How do you grip a protein surface where oily and charged side chains sit side by side? The site here, on baseplate assembly protein W from an unclassified Caudoviricetes virus, is mostly helical and mixes aromatic rings with acidic and polar groups. A binder has to cover the rings without stranding the charges away from water.

The target sequence: MQYYVYSDINQSLKSNYVYDIDSIKQSIISILTTSKNTRLFLADFGSNLEDLLFEPMTEALAFQMYNEIVEAIYRWEPRVILDTSRSSVDPDYDNHIYRVYLVFEVVGLGDDRFEQVIGLSK

The starting binder, a 69-residue helical miniprotein: SRKEELMERLRGLAEEVAKTGDPEALEEAKRVYQQSLDLMPKITSEEQFNELIEAIDGAKRAIQEARSQ

Structure prediction before any mutation:
């Protein structure tokens, strides 16, 4: 599975965000890019996205990927409260990439909203 | 747990929608999905949970029936 991050992986110089936000964004990437049953000690860790990327790209498959992403984040990243009404998975048919738009709050950081944009492709 | 069962049923719904080319079925599935996530924290009884699960299963059956016609 190929991926890239549209918004910078923040090495923030702001002390209140550096370790929590950067760590959380990296955790989200790990959850989404690690296939389940590939780790020796946490076989359930990750997501089922890699198998979906081998299917023909459609709007319905993007919805299925969205379901997998929401479930995986909810299970494996409890510091995140995902805004499911503002988050989405949008197929980019021209580039053959699913653009994952995540909007979320972080437990303990007040009402601030954070965004992460990830491209996923086979 | 109830949350795990809910997510499993929502995954099944998404899988059935992925087999269809019907944009209206997709939009209905998205509505059911979001409503389910909104309602889950408010459920306080097994009866309420079973009603939610049946609504999801009903949406899945409707998609399956439409596809086979």
């Amino acid at each position: 599975m190929q991926y890239y991050v549209y918004s910078d992986i923040n090495q923030s110089l702001k002390s209140n965000y550096v370790y929590d936000i950067d760590s959380i964004k990296q955790s989200i990437i790990s959850i989404l890019t690690t296939s389940k049953n590939t780790r020796l000690f946490l076989a359930d860790f990750g997501s089922n996205l890699e198998d979906l990327l081998f299917e023909p790209m459609t709007e319905a498959l993007a919805f299925q990927m969205y379901n997998e992403i929401v479930e995986a984040i909810y299970r494996w990243e409890p510091r995140v409260i995902l805004d499911t009404s503002r988050s989405s998975v949008d197929p980019d048919y021209d580039n053959h990439i699913y653009r994952v738009y995540l909007v979320f709050e972080v437990v303990g950081l007040g009402d601030d909203r954070f965004e992460q944009v990830i491209g996923l492709s086979k | 747990s109830r949350k795990e069962e809910l997510m499993e049923r929502l995954r099944g719904l998404a899988e059935e929608v992925a087999k269809t080319g019907d944009p209206e079925a997709l939009e209905e599935a998205k509505r059911v999905y979001q409503q389910s996530l909104d309602l889950m924290p408010k459920i306080t009884s097994e009866e309420q949970f079973n009603e939610l699960i049946e609504a999801i299963d009903g949406a899945k059956r409707a998609i399956q029936e439409a596809r086979s016609q």

Every structure and outcome here is an in silico prediction, and none has been measured. Each variant is built on and compared with the current lead, the best design up to that point.

## Positions 15 and 34

Is predicted binding preserved, improved or reduced following E15K/Q34S?

Result: Sharply reduced.

In the starting binder, Glu15 on helix 1 just grazes the target's Gln64, and Gln34 on helix 2 hydrogen-bonds to the target's Thr84. The variant has no reliable docked position. Serine may be too short to reach Thr84, but the effects of the two mutations cannot be separated.

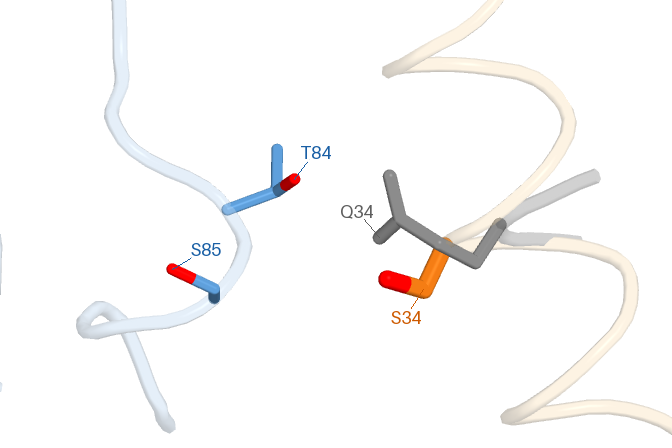
Q34S near the target's Thr84 and Ser85, with the old side chain gray, the new one orange and target residues blue. These views use one predicted model apiece and draw its polar contacts as dashes; some don't hold up in repeat predictions, and the text doesn't count them.

## Along helix 1

Is K3L/A14K/V17I expected to enhance or reduce affinity?

Result: Expected to reduce it greatly.

The lead's Lys3 rests against the target's Tyr74, Ala14 nestles among Phe63, Gln64 and Asn67, and Val17 brushes Ala60. The model cannot place the variant with confidence. A long, charged lysine in alanine's small space is a plausible cause, though it is not tested alone.

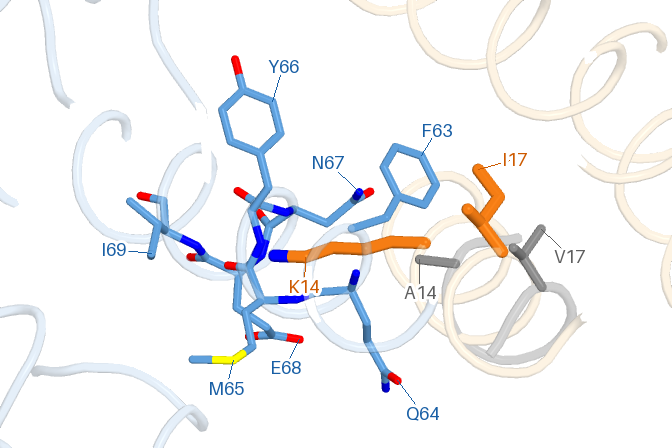
A14K and V17I laid onto the earlier design's pose, near the target's Phe63, Gln64 and Asn67.

## Lysine at 26

Is L26K a predicted gain, loss or neutral change for binding?

Result: A large loss.

The binder's Leu26, on helix 2, lies against the target's Glu59, Ala60 and Phe63. Lysine might seem a good partner for Glu59, yet no convincing complex forms. The spot probably needs leucine's branched hydrocarbon to cover the alanine and the ring.

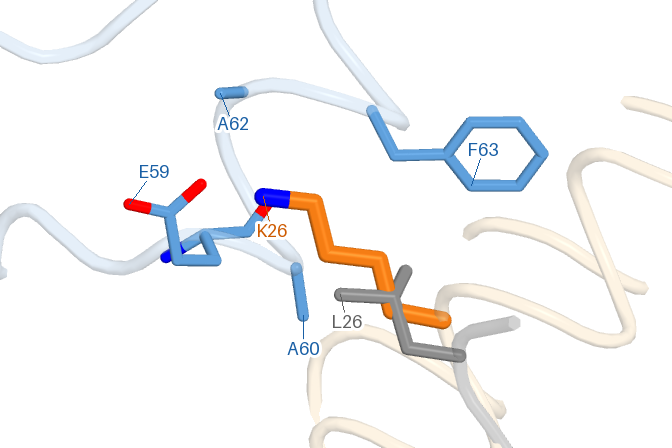
L26K laid onto the earlier design's pose, beside the target's Glu59, Ala60 and Phe63.

## Along helix 2

Does the L26A/Y33F/L37K variant gain or lose predicted affinity?

Result: It loses a great deal.

Besides shrinking Leu26, this variant alters the binder's Tyr33, which meets the target's Phe63, Tyr66 and Asn67, and Leu37, which leans on Thr84. Its docking is uncertain. Giving up both leucines may remove too much nonpolar surface, and the result says little about Y33F itself.

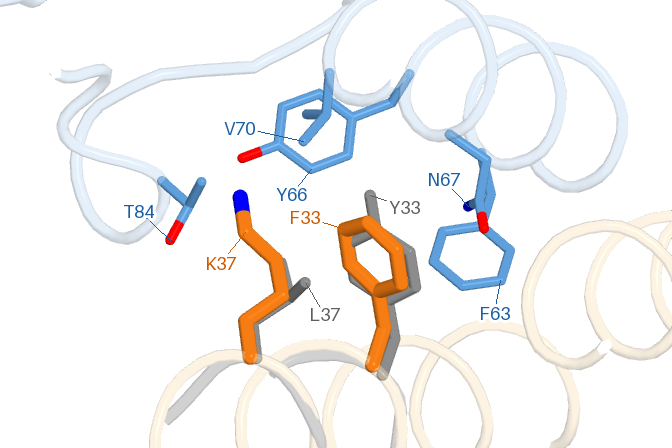
Y33F and L37K laid onto the earlier design's pose, with the target's Phe63, Tyr66, Asn67, Val70 and Thr84.

## Lysine at 11

Does R11K preserve, improve or reduce modelled binding?

Result: It reduces it.

Arg11 on the binder's helix 1 forms salt bridges with the target's Glu68 and Glu71. Lysine keeps the Glu68 bridge and drops the other, while both residues sit near the target's similarly charged Lys36. With the charge unchanged, the likely difference is arginine's longer reach and broad, flat tip.

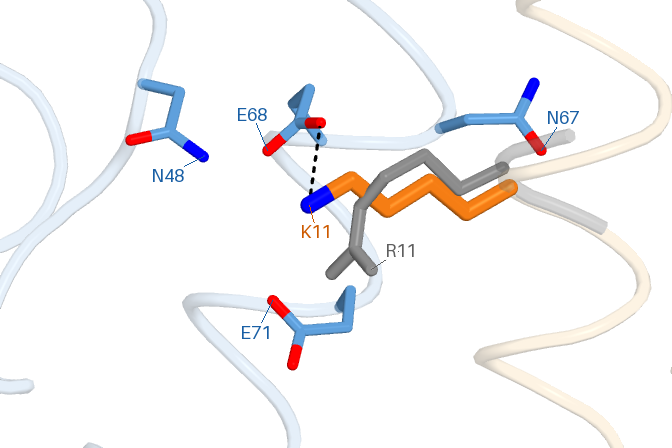
R11K beside the target's Asn67, Glu68 and Glu71.

## Serine at 30

Should we expect K30S to enhance or reduce affinity?

Result: Expected to reduce it steeply.

The binder's Lys30, on helix 2, lies against the target's Phe63, and with serine there the model finds no dependable arrangement. Lysine has a long hydrocarbon stem that can cover an aromatic ring. Serine probably leaves that ring exposed, and it also favors helices less.

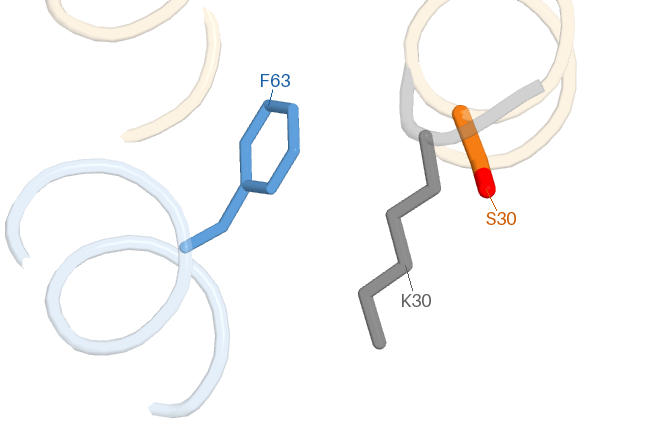
K30S laid onto the earlier design's pose, next to the target's Phe63.

## Phenylalanine at 33

Does Y33F on its own count as a gain, a loss or neutral in predicted binding?

Result: A gain.

The binder's Phe33 keeps tyrosine's contacts with the target's Phe63, Tyr66 and Asn67 and adds Val70. Next door, Gln34 settles against the target's Thr84. Removing the hydroxyl plausibly lets the ring sit more snugly in a largely nonpolar patch. This variant becomes the current lead.

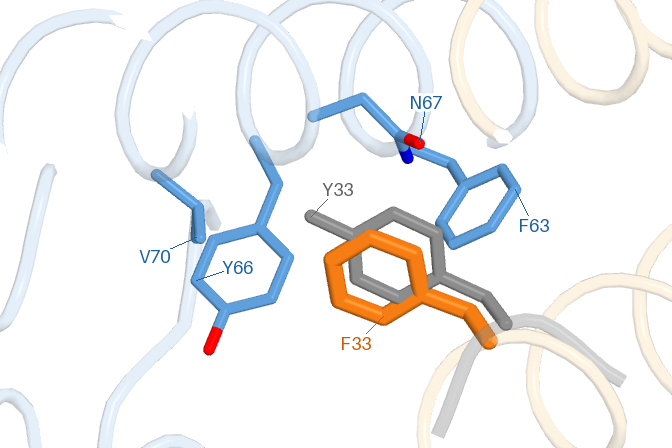
Y33F among the target's Phe63, Tyr66, Asn67 and Val70.

## Charges at 3 and 4

Is K3E/E4R predicted to gain or lose affinity?

Result: It loses heavily.

The lead's Lys3 touches the target's Tyr74, whereas glutamate there makes no lasting contact. Glu4 had no steady partner, and its replacement puts a positive charge near the target's Arg75. The binder also shifts position. Lost ring contact and charge repulsion could both contribute.

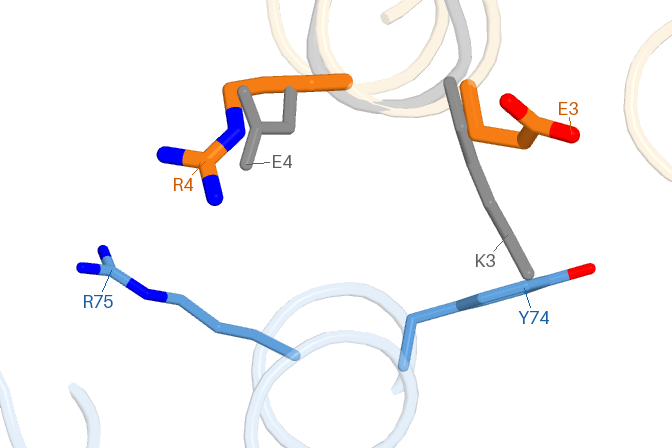
K3E and E4R near the target's Tyr74 and Arg75.

## Glutamate at 33

Is computed binding preserved, improved or reduced after F33E?

Result: Drastically reduced.

The binder gives up the ring that meets the target's Phe63, Tyr66, Asn67 and Val70, and no trustworthy complex remains. Burying a carboxylate among those residues would mean stripping away its water with no positive partner to compensate, which likely explains the drop.

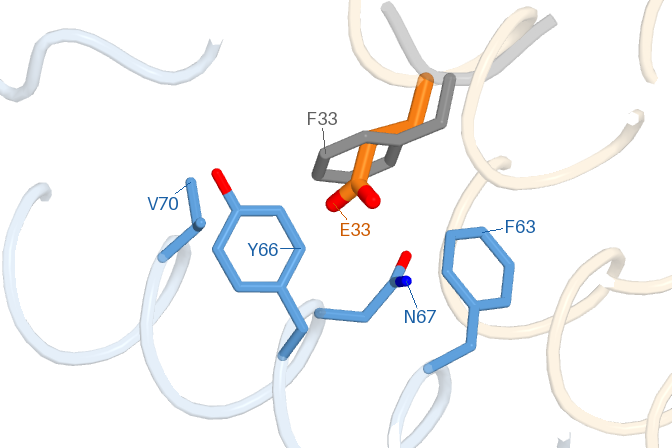
F33E laid onto the earlier design's pose, among the target's Phe63, Tyr66, Asn67 and Val70.

## Arginine at 3

Is K3R expected to be affinity-enhancing or affinity-reducing?

Result: Expected to be neither.

The binder's Arg3 rests on the target's Tyr74 just as lysine does. Both are long and positive, and either seems able to cover the ring. The current lead keeps Lys3.

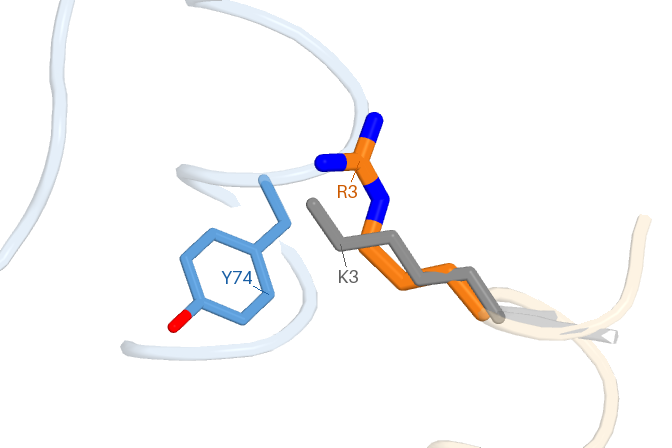
K3R against the target's Tyr74.

## Positions 12 and 37

Would the model label G12A/L37I a gain, a loss or neutral for binding?

Result: A gain.

The binder's position 12 stays clear of the target before and after, and Ile37 touches the target's Thr84 more lightly than leucine did. Elsewhere, the binder's Glu4 picks up a salt bridge to the target's Arg75. Contacts at the mutated positions do not explain the gain, although alanine may steady helix 1 better than flexible glycine. Both mutations join the current lead.

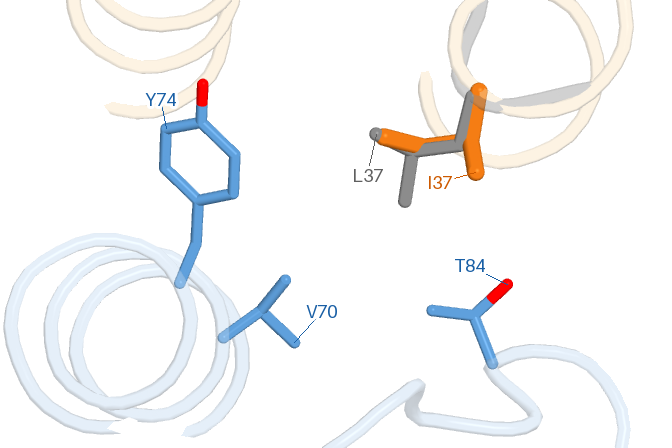
L37I with the target's Val70, Tyr74 and Thr84.

## Positions 11 and 33

Does R11G/F33I gain or lose affinity in the prediction?

Result: It loses by a wide margin.

Glycine removes the binder side chain that bridges to the target's Glu68 and Glu71. Isoleucine stays nonpolar but lacks the flat ring that now spans Phe63, Tyr66, Asn67, Val70 and Thr84. The variant has no well-defined docking, and either mutation could be responsible.

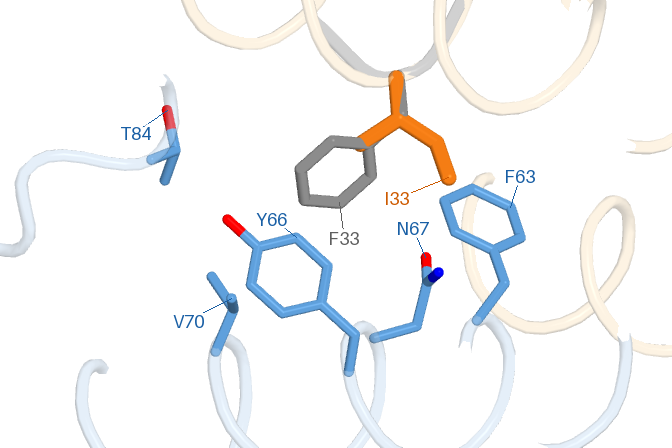
F33I laid onto the earlier design's pose, with the target's Phe63, Tyr66, Val70 and Thr84.

## Positions 4, 26 and 29

Following E4F/L26I/A29E, is predicted binding preserved, improved or reduced?

Result: Severely reduced.

The lead's Glu4 pairs with the target's Arg75, while Leu26 and Ala29 both touch the target's Phe63. The model cannot settle on a placement for the variant. Losing the salt bridge, reshaping position 26 and pushing a charge toward the ring are all possible causes.

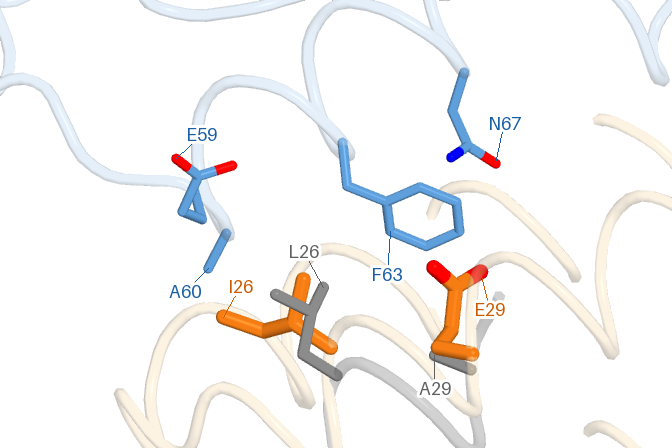
L26I and A29E laid onto the earlier design's pose, near the target's Glu59, Ala60 and Phe63.

## Positions 7, 26 and 30

Is M7Q/L26A/K30R expected to raise or lower affinity?

Result: Expected to lower it markedly.

The lead's Met7 lies against the target's Val70 and Glu71, and glutamine makes that position more polar. Leu26 and Lys30 both help cover the target's Phe63. No credible complex emerges. Every variant that replaces Leu26 has fared badly, though only L26K tests that position alone.

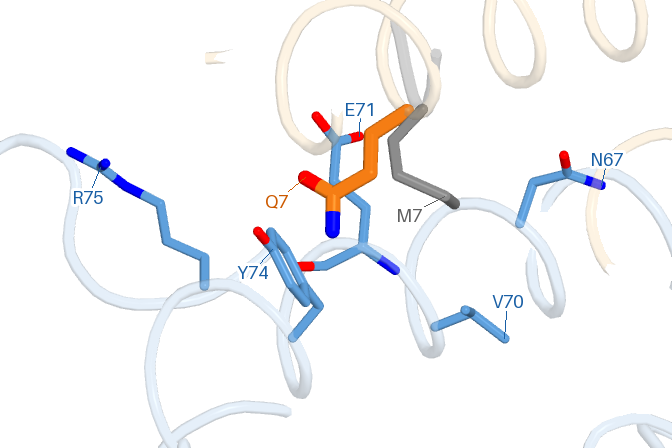
M7Q laid onto the earlier design's pose, near the target's Val70, Glu71 and Tyr74.

## Leucine at 7

Gain, loss or neutral: what is predicted for binding with M7L?

Result: A gain.

The binder's Leu7 keeps methionine's contacts with the target's Val70 and Glu71 and also reaches Tyr74, to which the binder's Ser1 now hydrogen-bonds. Arg11 moves against the target's Glu71 and loses its Glu68 bridge, and Ala14 parts from Gln64. A better nonpolar fit at position 7 appears to outweigh those losses. M7L is carried forward.

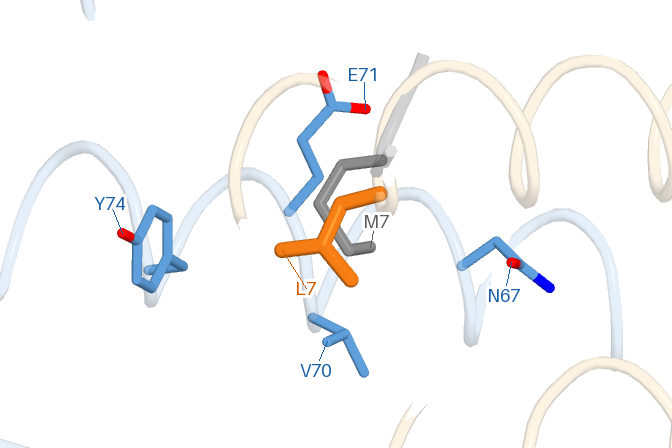
M7L beside the target's Val70, Glu71 and Tyr74.

## Three acids on helix 1

Does the E4T/E8D/E15K variant gain or lose modelled affinity?

Result: It gains affinity.

The binder's Thr4 grazes the target's Tyr74, where glutamate grazed both Tyr74 and Arg75. Asp8 remains close to the target's negative Glu71, and Lys15 takes over the contact with Gln64. Arg11 trades its Glu71 bridge for one with Glu68 and meets Asn67, while Ser1 loses its hydrogen bond.

A less negative helix may suit this acidic face, but no single mutation can take the credit. All three enter the current lead. E15K is evidently tolerated here, which casts more suspicion on Q34S in their earlier pairing.

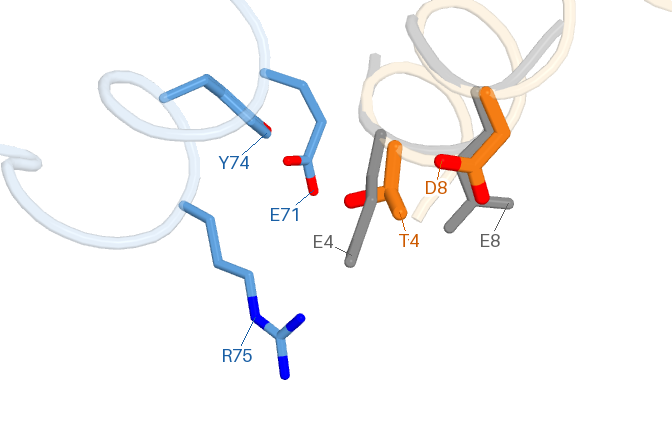
E4T and E8D near the target's Glu71, Tyr74 and Arg75.

## Leucine at 3

Is predicted binding preserved, improved or reduced by K3L alone?

Result: Preserved.

The binder's Leu3 covers the target's Tyr74 much as lysine does, and Ser1 regains its hydrogen bond to that tyrosine without a clear benefit. The contact seems to rely on hydrocarbon more than on positive charge. Lys3 stays.

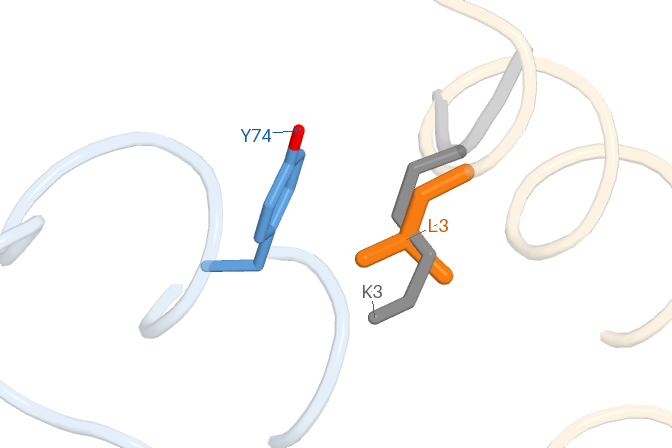
K3L against the target's Tyr74.

## What this target wants

The best design carries E4T/M7L/E8D/G12A/E15K/Y33F/L37I. Its interface is modelled with confidence, and it is predicted to bind far better than the starting design.

The final sequence: SRKTELLDRLRALAKEVAKTGDPEALEEAKRVFQQSIDLMPKITSEEQFNELIEAIDGAKRAIQEARSQ

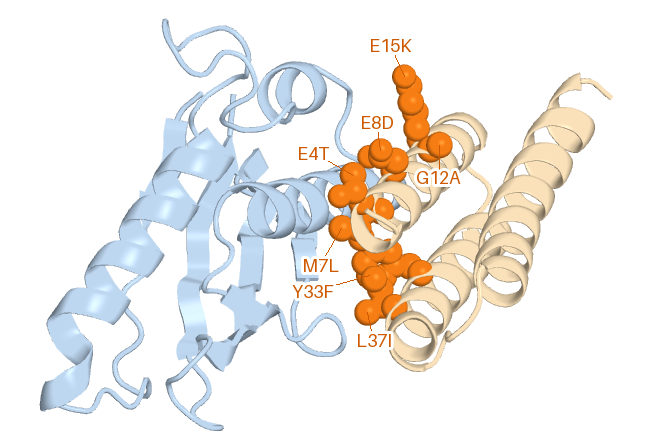
The final complex, with the target pale blue, the binder pale orange and side chains that differ from the start as orange spheres.

On the binder's helix 2, the predictions favor nonpolar cover around the target's Phe63: leucine at 26, a long side chain such as lysine at 30, and phenylalanine at 33, which also reaches Tyr66 and Val70. Gln34 supplies a hydrogen bond to the target's Thr84 and looks worth keeping, although it is never changed alone.

On helix 1, they favor leucine at 7 against the target's Tyr74, and arginine over lysine at 11, facing Glu68 and Glu71. Position 3 accepts lysine, arginine or leucine. More tentatively, they favor keeping small alanines at 14 and 29 and making the helix less acidic overall.

The changes to avoid, by these predictions, are a charge at 26 or 33 and a short polar residue at 30. Combining glutamate at 3 with arginine at 4, near the target's Arg75, is also disfavored.